User: A nanobody has to grip a site that mixes greasy side chains, charged arginines and exposed loop backbone. How does it cover the first while giving the others polar partners? The target is an isochorismatase-like domain-containing protein from Actinomycetes.

Target: MTKIDPATAALVLVDLQERIVTLPTTPHSGEAVLANSLRLRDAFRAAGAPVVVVKVSRPDNPPGSELSFDPQDDKVVTKYTIGGFAGTDLDEYLRGKGVRTVVFCGIATEFGVESTLRAAADHGYDTVAVSDAMTALSDISHENAITKIFPRLGTVVTTDEALAALT

Starting nanobody: QLQLVESGGGLVQAGGSMRLSCAASGTTIILLMGWHRQAPGKQRELVAKIIVDRPAYDDSVKGRFTISRDNTKNTVYLQMNSLKVEDTAVYYCAAGTTWDFEFDYWGQGTQVTVSS

Advisor: We can compare each mutant with the baseline, meaning the best design so far. The structures are computed, and each effect is judged from the modelled interface, so nothing here is measured. Residues are numbered sequentially along each chain, without an antibody scheme.

User: What does Asp100Leu do in the binder's CDR3?

Advisor: The predicted effect is strongly negative. Asp100 forms a salt bridge with target Arg58 and a backbone hydrogen bond to target Arg19, whereas the mutant cannot be placed reliably. A purely greasy side chain probably suits this polar spot poorly.

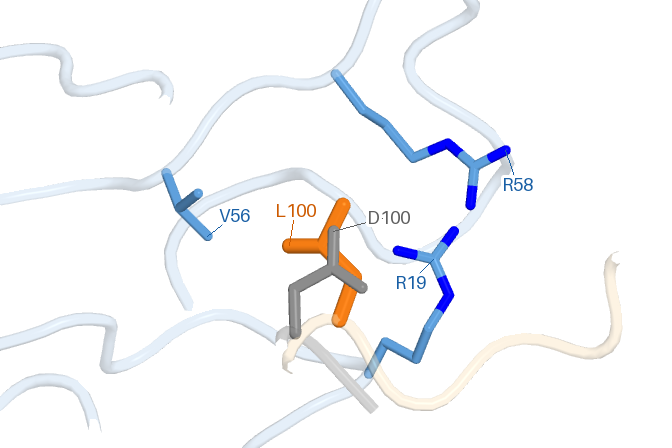
Asp100Leu, with the old side chain gray, the new one orange, and target Arg19, Val56 and Arg58 blue. In every panel, a dashed line is a polar contact in that particular model; the text follows the consensus of the predictions, so the two can differ.

User: And Asp100Glu, which keeps the charge?

Advisor: This swap has a negative predicted effect. Glutamate keeps both bonds, but binder Ile51 loses contact with target Leu23. The extra methylene may shift the fit, so charge alone seems insufficient.

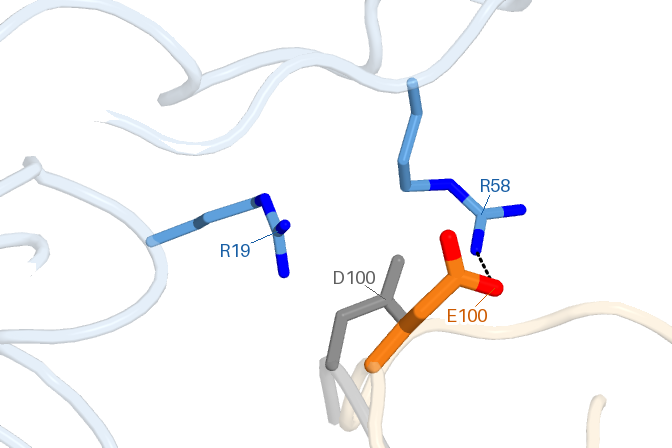
Asp100Glu beside target Arg19 and Arg58.

User: What about Asp100Pro?

Advisor: It is negative in the prediction. Aspartate's links to target Arg19 and Arg58 give way to an uncertain binding arrangement. Proline restricts the backbone and has neither an amide hydrogen nor a polar side chain, any of which could matter.

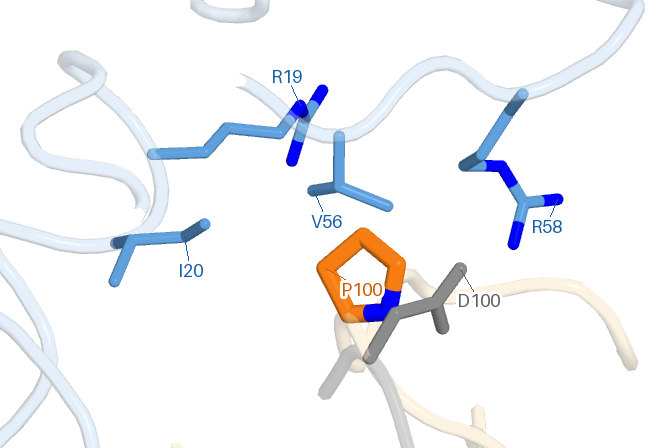
Asp100Pro with target Arg19, Ile20, Val56 and Arg58.

User: Further along CDR3, how does Phe103Gly fare?

Advisor: A large negative effect is predicted. Phe103 only grazes target Arg58, yet the mutant has no dependable placement. Target contacts do not explain this; the ring may support the loop's shape.

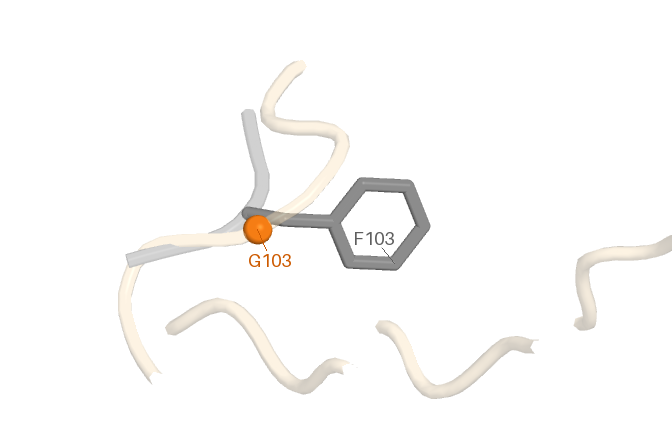
Phe103Gly, with the mutant overlaid on the baseline's pose.

User: What happens with Phe101His?

Advisor: The predicted effect is sharply negative. In CDR3, Phe101 rests against target Leu23, Phe111 and Leu137, and with histidine the model finds no convincing fit. A smaller, more polar ring is probably a poor match for that hydrophobic patch.

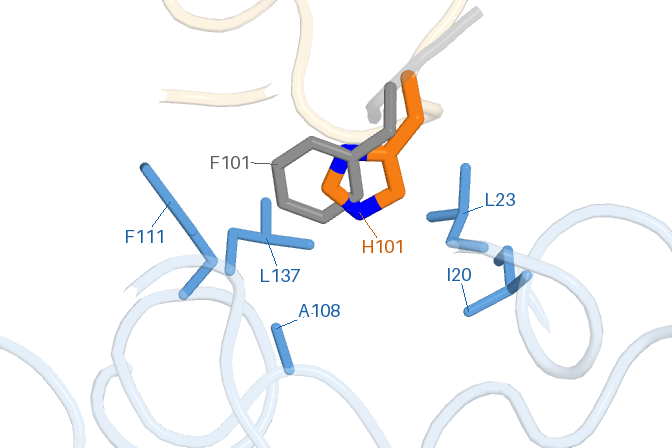
Phe101His among target Ile20, Leu23, Ala108, Phe111 and Leu137.

User: Does Thr98Asp change anything?

Advisor: Its predicted effect is neutral. Both residues merely brush target Arg58 from CDR3, and the added charge forms no salt bridge with it.

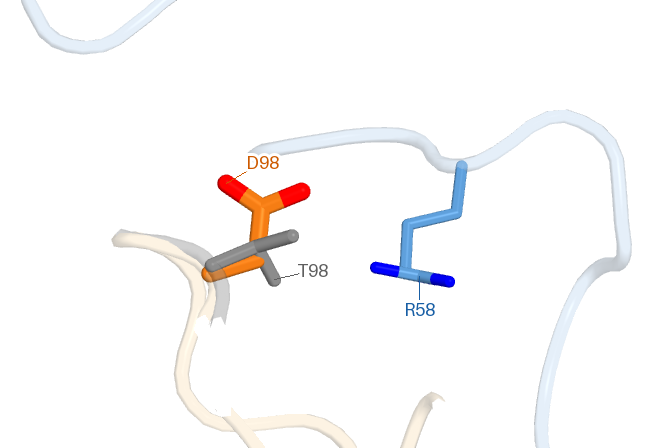
Thr98Asp near target Arg58.

User: How about Phe101Trp?

Advisor: The prediction is essentially unchanged. Tryptophan keeps contact with target Phe111 and Leu137 while losing Leu23. The patch appears to accept either large hydrophobic ring, and the starting design remains the baseline.

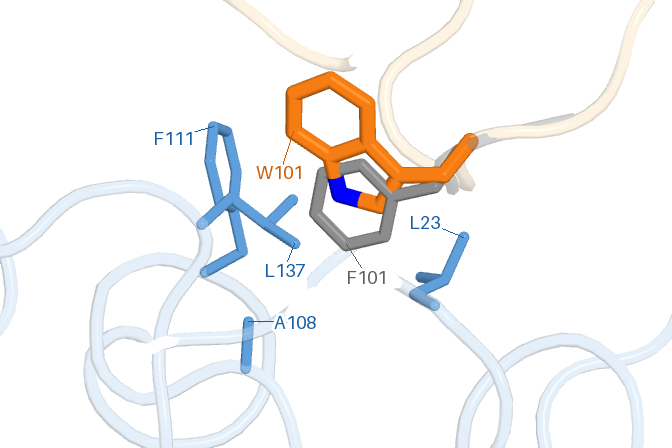
Phe101Trp with target Leu23, Ala108, Phe111 and Leu137.

User: In CDR2, what does Pro55Gly do?

Advisor: The predicted effect is positive, and this mutant becomes the baseline. Either residue only skims target Pro24, but other contacts shift. Binder Lys49 gains a hydrogen bond to target Thr22 and contact with Pro24, and binder Leu31 meets target Leu137. Binder Arg54 stops leaning on target Pro24. Removing proline's constraint may let the loop settle differently.

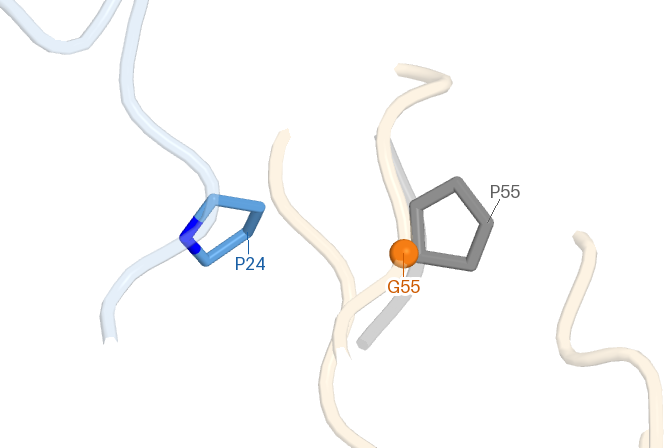
Pro55Gly next to target Pro24.

User: And Val52Asp in the same loop?

Advisor: This swap is predicted to be positive and is carried forward. Valine has no consistent target contact, and aspartate just brushes target Leu137, so the contacts offer little explanation. A largely exposed position may simply favor a polar residue.

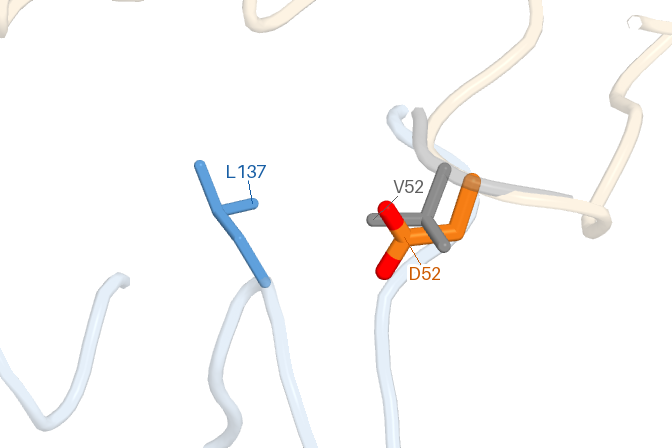
Val52Asp near target Leu137.

User: What comes of Arg54Gly?

Advisor: A strongly negative predicted effect. From CDR2, Arg54 hydrogen-bonds to the backbone of target Pro24 and Leu137 and lies against Thr26. Glycine retains only a glancing contact with Pro24, and binder Lys49 loses its bond to target Thr22. Arginine's reach and hydrogen-bond donors probably anchor the binder across two target loops.

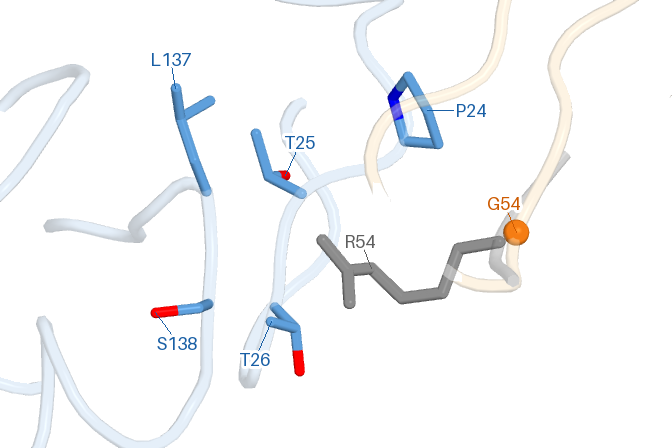
Arg54Gly with target Pro24, Thr25, Thr26, Leu137 and Ser138.

User: How does Ala56Leu compare?

Advisor: It comes out negative in the prediction. Alanine in CDR2 touches target Pro24, and leucine also reaches Thr22. Binder Asp100 gains a salt bridge to target Arg19, but binder Trp99 loses target Phe111. The added bulk may nudge the binder away from a better fit elsewhere.

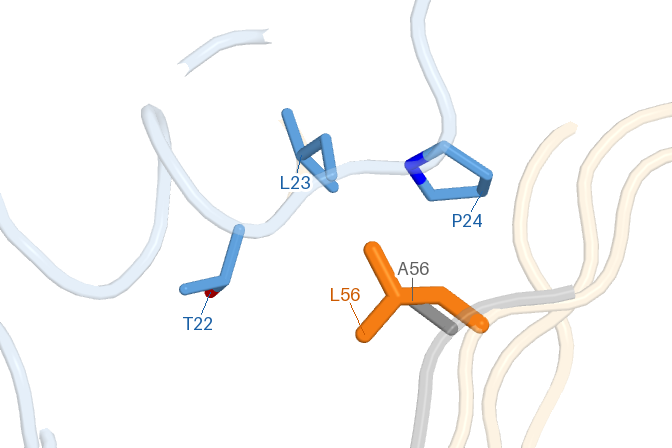
Ala56Leu beside target Thr22, Leu23 and Pro24.

User: Back in CDR3, what about Glu102Ala?

Advisor: The predicted effect is positive, so the swap joins the baseline. Glutamate contacts target Arg19, Arg58 and Pro62, forming a salt bridge with Arg19. Alanine keeps only Arg58, while binder Asp100 gains contact with target Val56. The smaller residue may let the loop seat better, outweighing a salt bridge that has to compete with water.

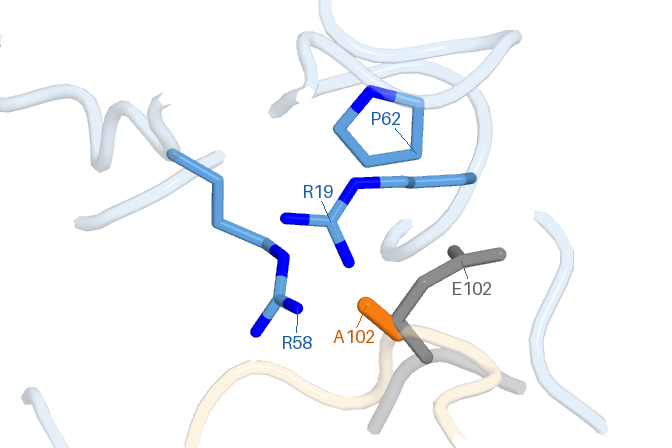
Glu102Ala with target Arg19, Arg58 and Pro62.

User: What does Asp100Tyr do on this baseline?

Advisor: Its predicted effect is neutral, so aspartate stays. Tyrosine gives up the salt bridge but keeps the backbone bond to target Arg19 and contact with Val56 and Arg58. It also hydrogen-bonds to the backbone of target Tyr80, which may compensate. Neighboring contacts are traded too: binder Trp99 loses target Tyr80, for example, while binder Leu32 gains target Leu23.

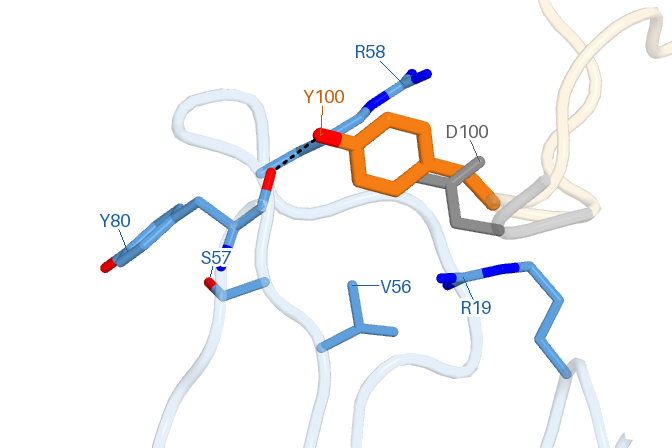
Asp100Tyr among target Arg19, Val56, Ser57, Arg58 and Tyr80.

User: And Ile51Val in CDR2?

Advisor: No real change is predicted. Valine loses target Leu23 but holds Pro24 and Leu137, while binder Ala102 picks up target Pro62. The missing methyl group seems dispensable, though the baseline keeps isoleucine.

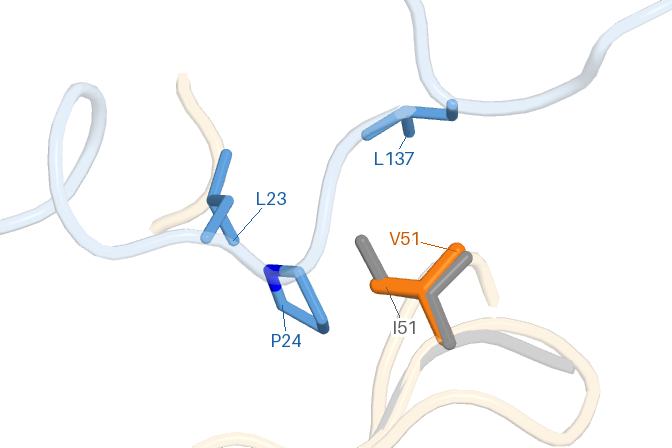
Ile51Val with target Leu23, Pro24 and Leu137.

User: What about Thr98Ser?

Advisor: The prediction stays level, and the swap is not kept. Serine, like threonine, makes only marginal contact with target Arg58. Binder Leu32 gains target Leu23 without evident benefit.

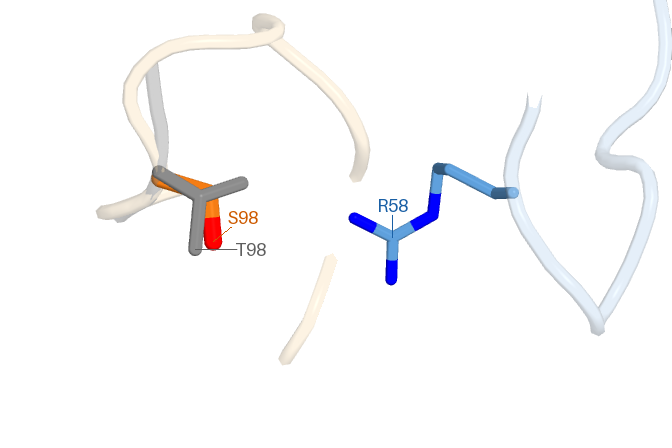
Thr98Ser near target Arg58.

User: In CDR1, how does Leu31Met fare?

Advisor: The predicted effect is neutral, leaving leucine in place. In this baseline it lightly touches target Phe111 and Leu137. Methionine sits more firmly against Phe111, and binder Leu32 meets target Leu23, but extra contact here appears to add little.

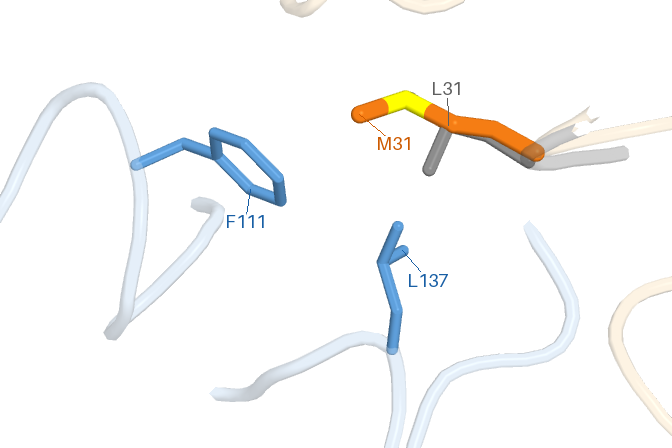
Leu31Met beside target Phe111 and Leu137.

User: What does Gly55Ala do?

Advisor: It makes no appreciable predicted difference, and glycine stays. Both residues skim target Pro24. This suggests that the earlier gain comes from removing proline more than from glycine's particular flexibility.

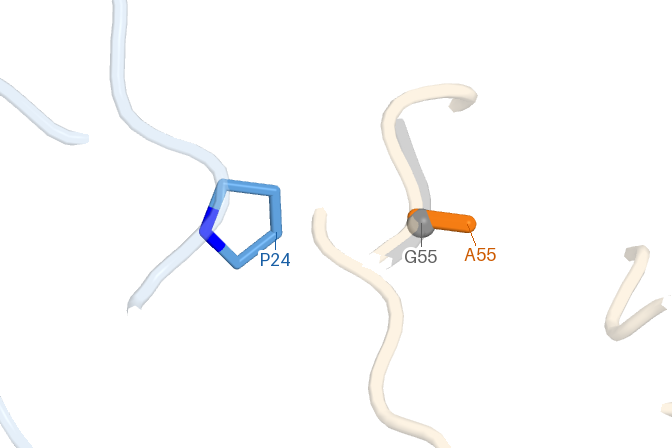
Gly55Ala next to target Pro24.

User: And Arg54Tyr?

Advisor: The predicted effect is large and negative. Tyrosine rests on target Pro24 but loses arginine's backbone hydrogen bonds and its contact with Thr26. Binder Ile51, Trp99 and Phe101 also lose hydrophobic contacts, and new polar links from CDR3 to target Arg19 and Arg58 do not make up the difference. Bulk apparently cannot replace arginine's bonding geometry.

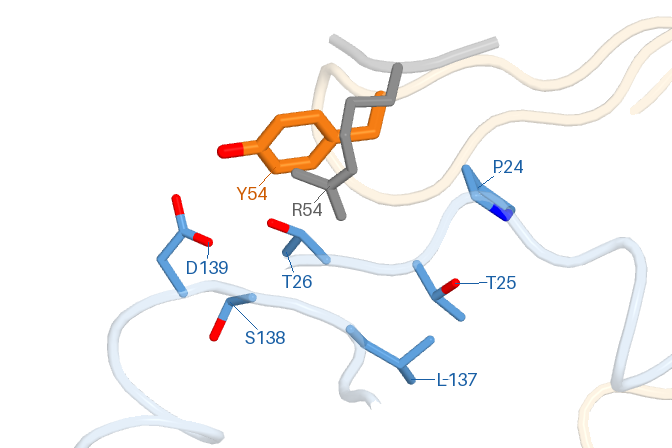
Arg54Tyr with target Pro24, Thr25, Thr26, Leu137, Ser138 and Asp139.

User: Which design ranks highest overall?

Advisor: The Val52Asp/Pro55Gly/Glu102Ala mutant ranks far above the start, with a confidently predicted interface.

Its sequence: QLQLVESGGGLVQAGGSMRLSCAASGTTIILLMGWHRQAPGKQRELVAKIIDDRGAYDDSVKGRFTISRDNTKNTVYLQMNSLKVEDTAVYYCAAGTTWDFAFDYWGQGTQVTVSS

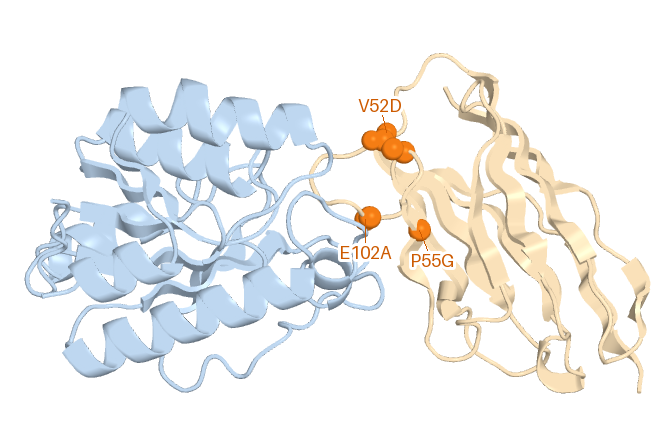
The final complex, with the target pale blue, the binder pale orange, and side chains that differ from the start as orange spheres.

User: So what does this target want from a binder?

Advisor: The predictions favor a hydrophobic center with polar anchors around it. In CDR3, position 101 suits phenylalanine or tryptophan against target Phe111 and Leu137. Binder Trp99 covers target Val56, Tyr80, Thr81, Ile82 and Phe111, although no swap tests it. Position 100 does best with aspartate or tyrosine, each able to make its own polar bond.

In CDR2, they favor Arg54 bridging the backbone of target Pro24 and Leu137, isoleucine or valine at 51, and a small alanine at 56, with binder Lys49 bonding to target Thr22. Supporting positions on the binder prefer aspartate at 52, glycine or alanine at 55, alanine at 102 and phenylalanine at 103.

The predictions argue against leucine, proline or glutamate at 100, histidine at 101, glycine at 103, glycine or tyrosine at 54, and proline at 55. They also disfavor leucine at 56 and glutamate at 102, even though both touch more of the target than alanine does.